Interviewer: How does a small protein grip a site that mixes greasy side chains with charged ones, much of it on loops? The target is an RNA polymerase subunit H/Rpb5 C-terminal domain-containing protein from unclassified Candidatus Micrarchaeota.

Target: MRKEPPLMHDVVPKHELLTPEEKEKLFGELKLAPANLPKIYSSDPALTLFGIKANLGDVIKITRVESTCTALHYRIVIE

Starting 94-residue minibinder: GDAEIDRIVERAVKAYEAGKPIGVVLVPRDGEEDLGIYFEHGNYSAILFLDDPDDFDELEALLRSDAERQAKHNDYSQAEVDAAVDEFVSALSQ

Designer: It has to cover nonpolar surface without stranding polar groups. All structures and outcomes here are computed, not measured, and each design is compared with the best so far, the parent sequence.

Interviewer: What happens with the binder mutations L35Y, E40I and N74S?

Designer: The design underperforms badly in silico, with no reliable pose. It gives up Glu40's salt bridge to target Arg64 and the Asn74 side chain, which lies against target Lys39, but no single mutation can be blamed.

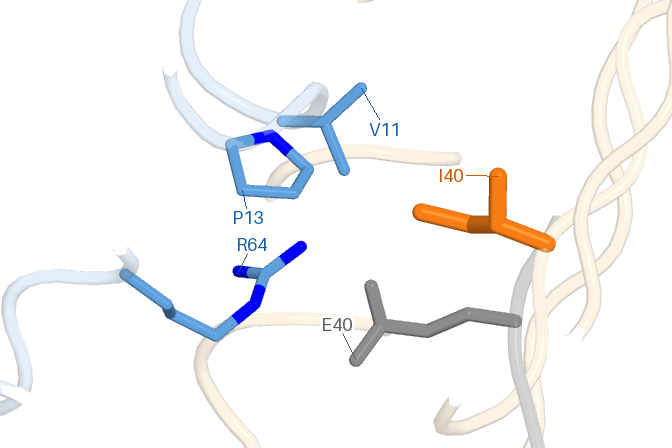
E40I overlaid on the parent pose near Val11, Pro13 and Arg64, with the old side chain gray, the new one orange and target residues blue. Each close-up shows one of several predicted models, with close polar atoms joined by dashes; the discussion ignores those that don't recur across predictions.

Interviewer: And D2N with V27T?

Designer: Predicted binding is much weaker, and the binder's placement becomes uncertain. Asp2, in the first helix, pairs with target Arg2, and Val27, in the first strand, rests on target Thr48. Losing charge at one and adding polarity at the other could both hurt.

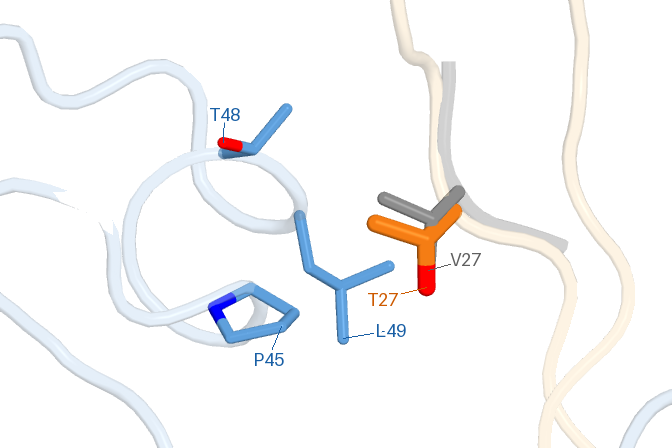
V27T near target Pro45, Thr48 and Leu49.

Interviewer: Y16N and I22L?

Designer: The calculation disfavors them. Tyr16 reaches from the first helix to target Met8 and Val11 and hydrogen-bonds to Asp10, whereas the shorter Asn keeps only Met8. Residue 22 grazes target Val11 either way.

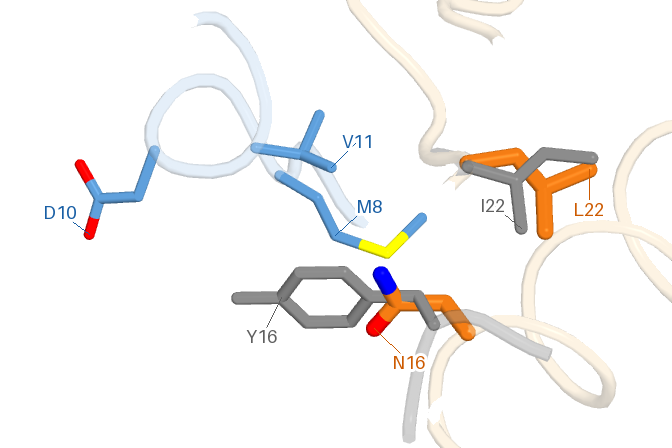
Y16N and I22L beside target Met8, Asp10 and Val11.

Interviewer: What about L26Y, L35V and R69I?

Designer: They underperform heavily, leaving no dependable complex to inspect. In the parent sequence, Leu26 lies against target Leu7, and Arg69, in the second helix, against target Tyr41. Either contact may be disturbed.

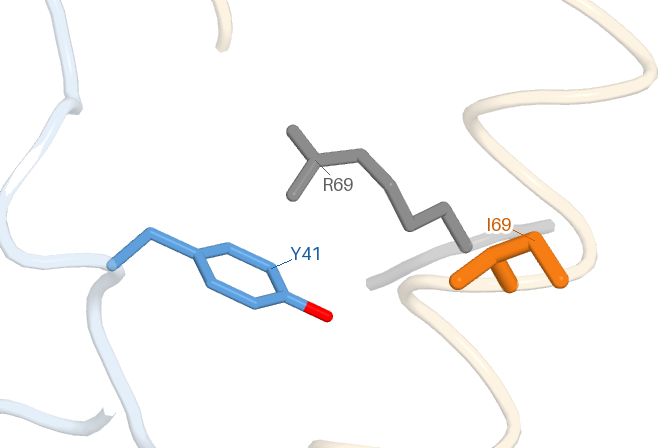
R69I overlaid on the parent pose at target Tyr41.

Interviewer: D6Y, Y38P and Q70R?

Designer: Strongly disfavored, with the binding mode unresolved. Asp6's salt bridge to target Arg2 goes, as does the Tyr38 ring covering target Val11, Val12 and Pro13. Proline, lacking a backbone NH, may also disrupt the second strand.

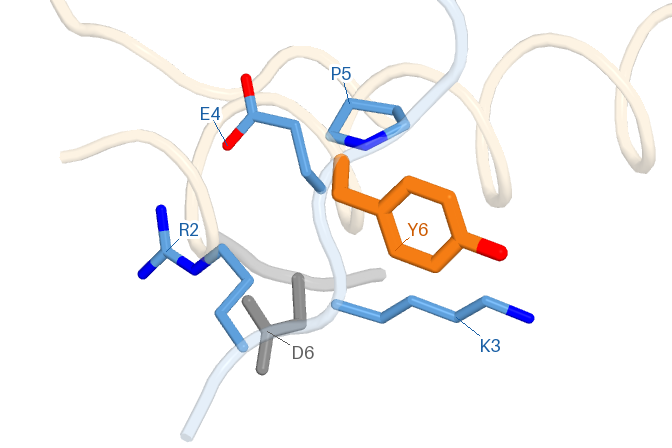
D6Y overlaid on the parent pose near target Arg2, Lys3, Glu4 and Pro5.

Interviewer: V9I with E40R?

Designer: This design outperforms in silico and becomes the parent sequence. Ile9 brushes target Arg2 as well as Pro5. Arg40 trades the salt bridge with target Arg64 for packing against it, despite their like charges. Arginines can stack, but the gain might equally come from Ile9.

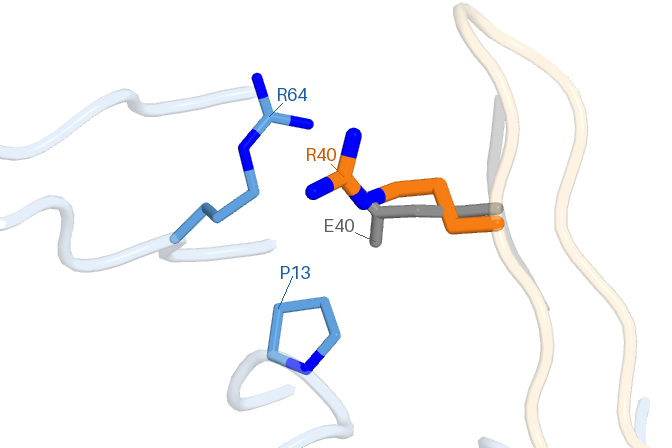
E40R beside target Pro13 and Arg64.

Interviewer: Then L35I and R40N?

Designer: Predicted binding falls sharply. Leu35 now sits on target Pro5, a contact Ile fails to hold, although binder Leu26 picks it up. Asn40 hardly reaches target Arg64. Both second-strand positions may need reach.

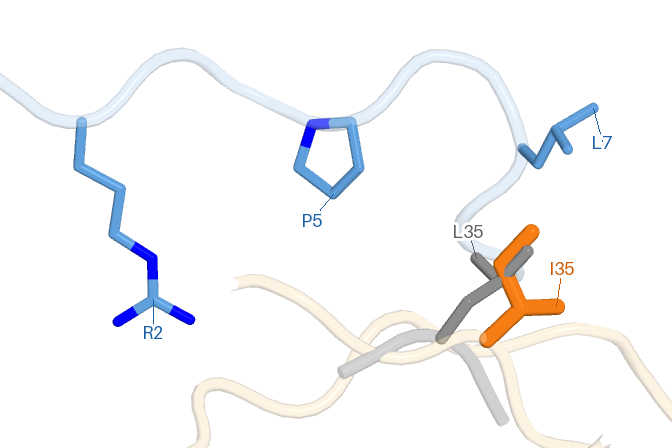
L35I near target Arg2, Pro5 and Leu7.

Interviewer: D6Y with V27Q?

Designer: The calculation strongly disfavors the pair and finds no trustworthy pose. Tyr cannot replace Asp6's salt bridge to target Arg2, and polar Gln may suit target Thr48 and Leu49 less than Val does.

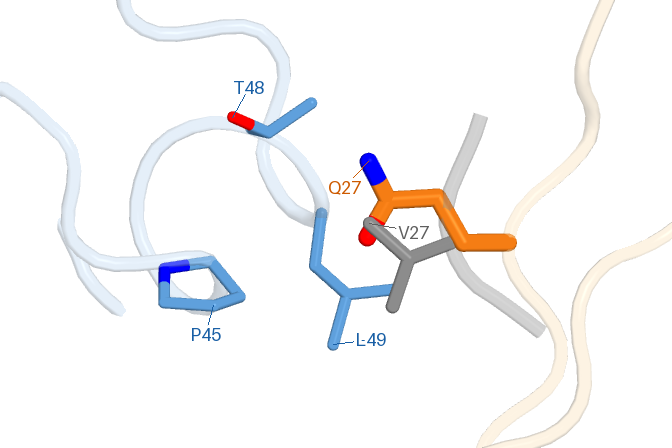
V27Q overlaid on the parent pose near target Pro45, Thr48 and Leu49.

Interviewer: I5E, I22K and L26N?

Designer: Much weaker predicted binding, without a settled pose. Three hydrophobic side chains turn polar, including the one on target Leu7. The two isoleucines only skim the target, so the binder's own fold may also suffer.

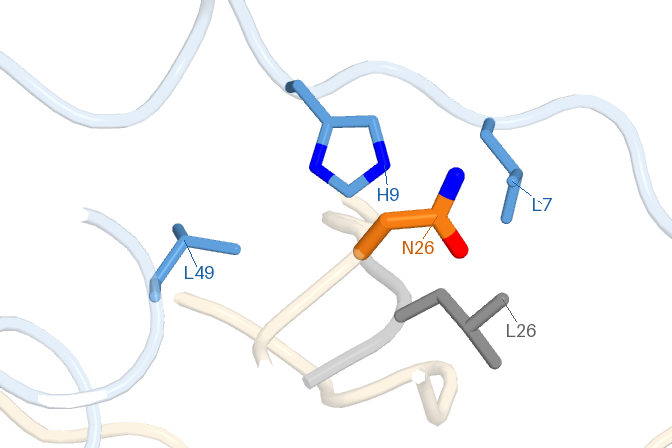
L26N overlaid on the parent pose near target Leu7, His9 and Leu49.

Interviewer: Y16F, V25A and R40D?

Designer: These underperform by a wide margin, and the docking is unreliable. Phe lacks the hydroxyl for target Asp10, Ala offers less surface to target His9, and Asp is much shorter than the arginine lying against target Arg64. Their effects cannot be separated.

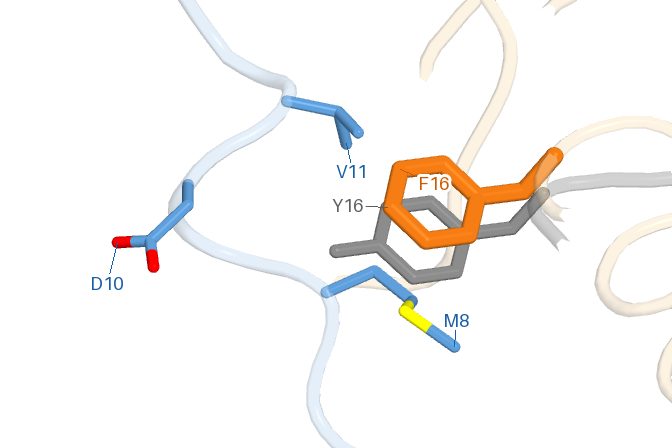
Y16F beside target Met8, Asp10 and Val11.

Interviewer: L26A, L50Y and P53V?

Designer: Predicted binding is much stronger, so all three are carried forward. Ala26 still touches target Leu7 and restores the starting design's backbone hydrogen bond to His9. Loop residues 50 and 53, previously without steady contacts, now make backbone hydrogen bonds with target Arg2, and binder Asp2 gains contacts with target Met1 and Arg2. The target's N-terminus seems better held, though no one mutation earns the credit.

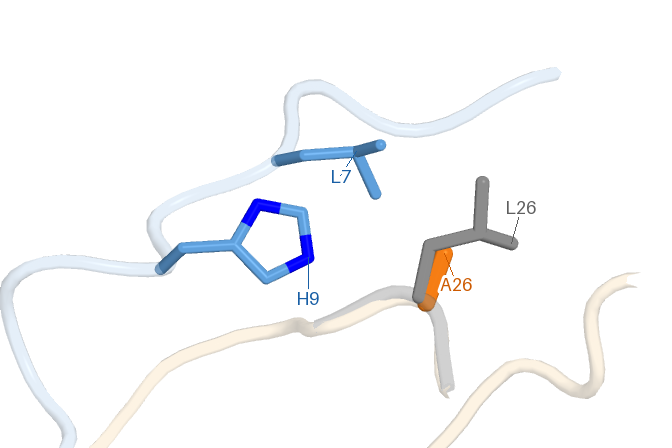
L26A beside target Leu7 and His9.

Interviewer: Y16N, D54N and R69L?

Designer: Heavily disfavored. Asn16 loses target Asp10 and Val11, neutral Asn54 loses a salt bridge to target Arg2, and binder Asp2's recent gains disappear. Leu69 still meets target Tyr41, and a new contact from Asn74 to target Pro38 does not compensate.

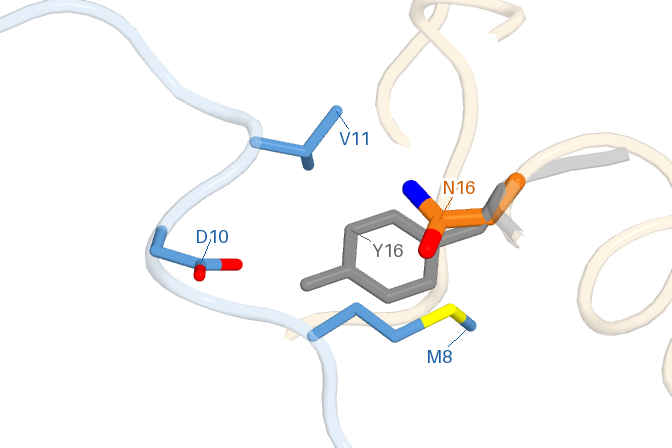
Y16N near target Met8, Asp10 and Val11.

Interviewer: N43D with V53P?

Designer: The design falls far behind in silico and has no credible pose. In the parent sequence, these loop residues make backbone hydrogen bonds with target Arg75 and Arg2, respectively. Proline may restrict its loop, but the added charge at 43 could also matter.

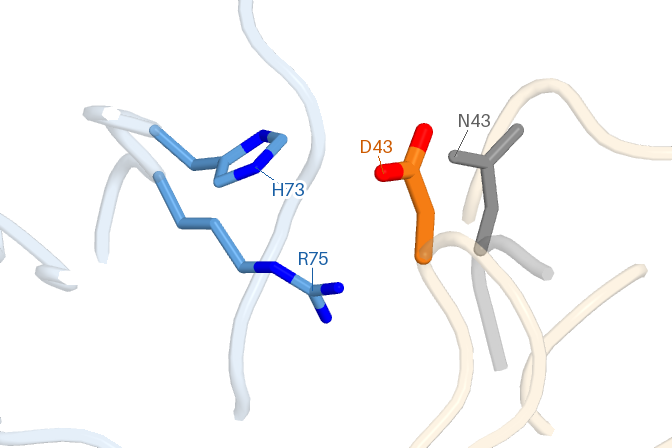
N43D overlaid on the parent pose near target His73 and Arg75.

Interviewer: I5L, I22L and D51E?

Designer: Predicted binding weakens greatly. Residues 5 and 51 both lose touch with target Arg2, and binder Asp2 loses its packing there and its hold on target Met1. Leu22 still just grazes target Val11. Even conservative swaps appear to upset the fit around this arginine.

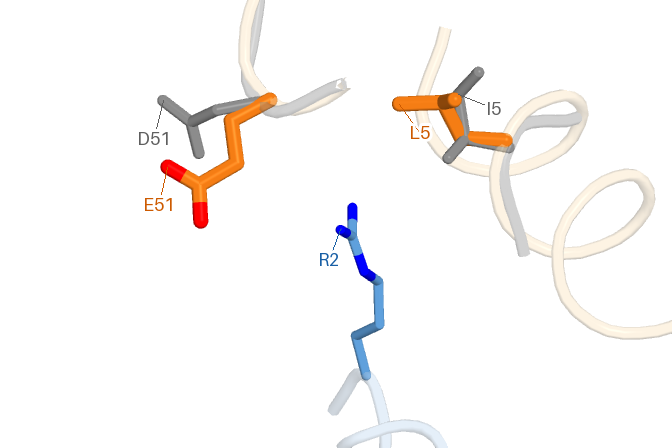
I5L and D51E around target Arg2.

Interviewer: D6Y, V24F and R69V?

Designer: The calculation strongly disfavors them and cannot place the binder with confidence. Asp6 now contacts target Arg2 and Lys3, while Val24 nestles against target Pro5 and Met8 and pairs with the Met8 backbone. Phe may crowd that pairing, and Val69 may fall short of target Tyr41.

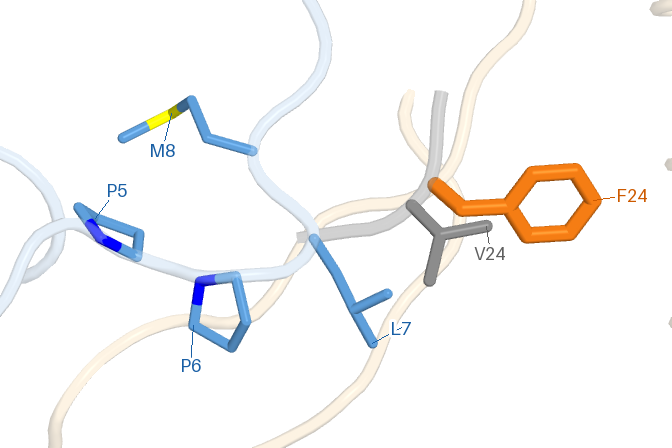
V24F beside target Pro5, Pro6, Leu7 and Met8.

Interviewer: I22L with A26Y?

Designer: This underperforms the parent sequence. Tyr26 keeps both the contact with target Leu7 and the backbone bond to His9, and residue 22 behaves as before, so the contacts don't explain the loss.

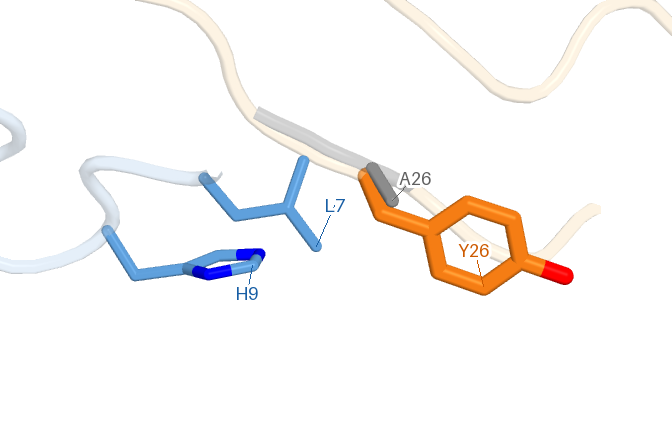
A26Y beside target Leu7 and His9.

Interviewer: Y16N with I47A?

Designer: Predicted binding is far weaker. Asn16 again holds only target Met8, while Ala47, in the third strand, keeps target Pro45 but loses Ala46. The binder shifts, and its Asp2 loses contacts with target Met1 and Arg2, perhaps because two supports shrink at once.

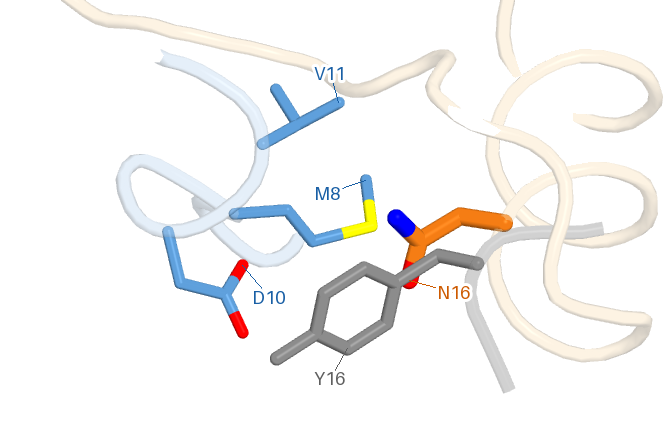
Y16N against target Met8, Asp10 and Val11.

Interviewer: V25I, P28E and L35F?

Designer: They underperform markedly. Residue 25 moves from target His9 to Val12, Glu28 loses proline's contact with target Leu49, and Phe35 touches target Met8 as well as Pro5. Binder Val13, Tyr16 and Val24 gain contacts with target His9, but Tyr16 loses Met8 and Asp10. The target's loop seems to slip out of register.

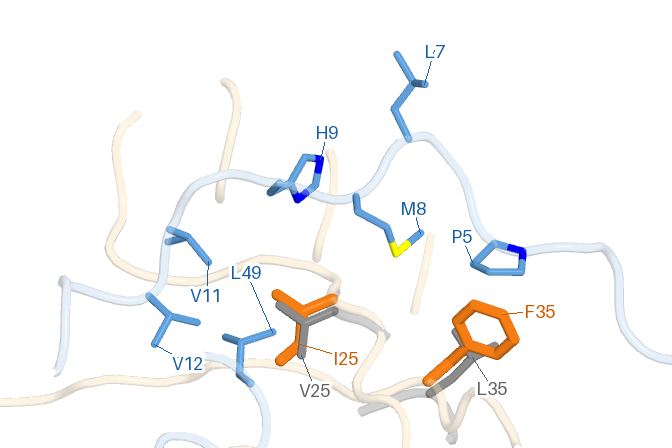
V25I and L35F among target Pro5, Leu7, Met8, His9, Val11, Val12 and Leu49.

Interviewer: I5T, F49A and Q70H?

Designer: Strongly disfavored, with no convincing pose. Ala removes the ring resting on target Pro45, and Thr offers target Arg2 less nonpolar surface than Ile. Gln70 has only a marginal contact with target Arg75 to lose.

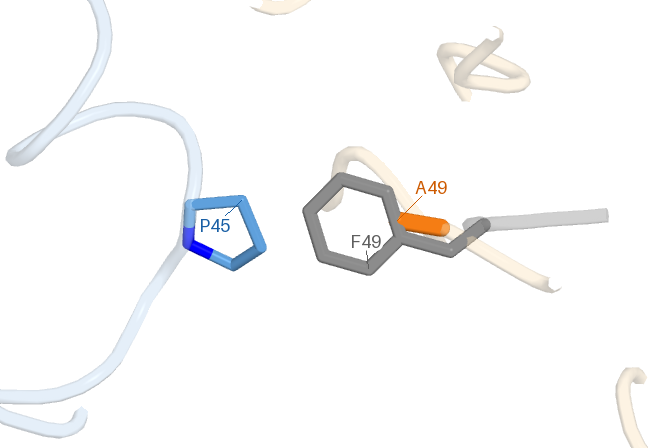
F49A overlaid on the parent pose at target Pro45.

Interviewer: Which design is best overall?

Designer: The one carrying V9I, L26A, E40R, L50Y and P53V, which far outperforms the start in silico and has a confidently predicted interface.

Final sequence: GDAEIDRIIERAVKAYEAGKPIGVVAVPRDGEEDLGIYFRHGNYSAILFYDDVDDFDELEALLRSDAERQAKHNDYSQAEVDAAVDEFVSALSQ

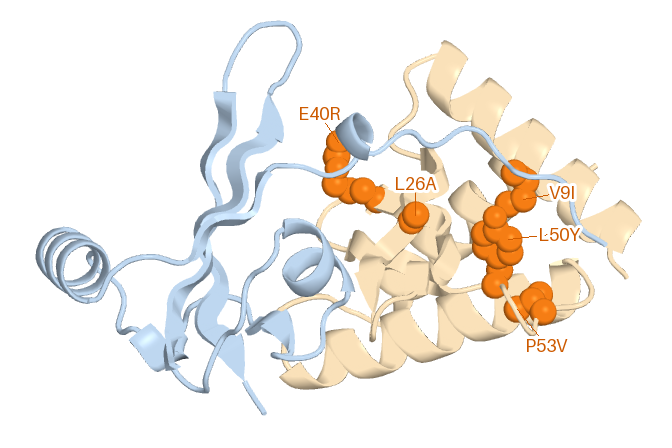
The final complex, with the target pale blue, the binder pale orange and side chains that differ from the start as orange spheres.

Interviewer: So what does this target want from a binder?

Designer: The predictions favor a close hold on its N-terminal stretch. Target Arg2 is met by binder Asp2, Asp6 and Asp54, by Ile5, and by backbone hydrogen bonds at 50 and 53. Binder residues 24 to 26 run along target Leu7 to His9, with valines at 24 and 25 and alanine at 26. Tyr16 supplies a ring and hydroxyl for target Met8, Asp10 and Val11, and Tyr38 covers Val11 to Pro13.

Elsewhere they favor nonpolar side chains, with Leu35 on target Pro5 and Val27, Pro28, Ile47 and Phe49 on the target helix from Pro45 to Leu49. Long Arg40 lies against target Arg64, while Arg69, His73 and Asn74 cover the patch around target Lys39 and Tyr41.

Since every design changes several residues, the cautions are tentative: avoid removing acids near target Arg2, shortening Tyr16, adding bulk at binder positions 24 to 26, or making the nonpolar contacts polar.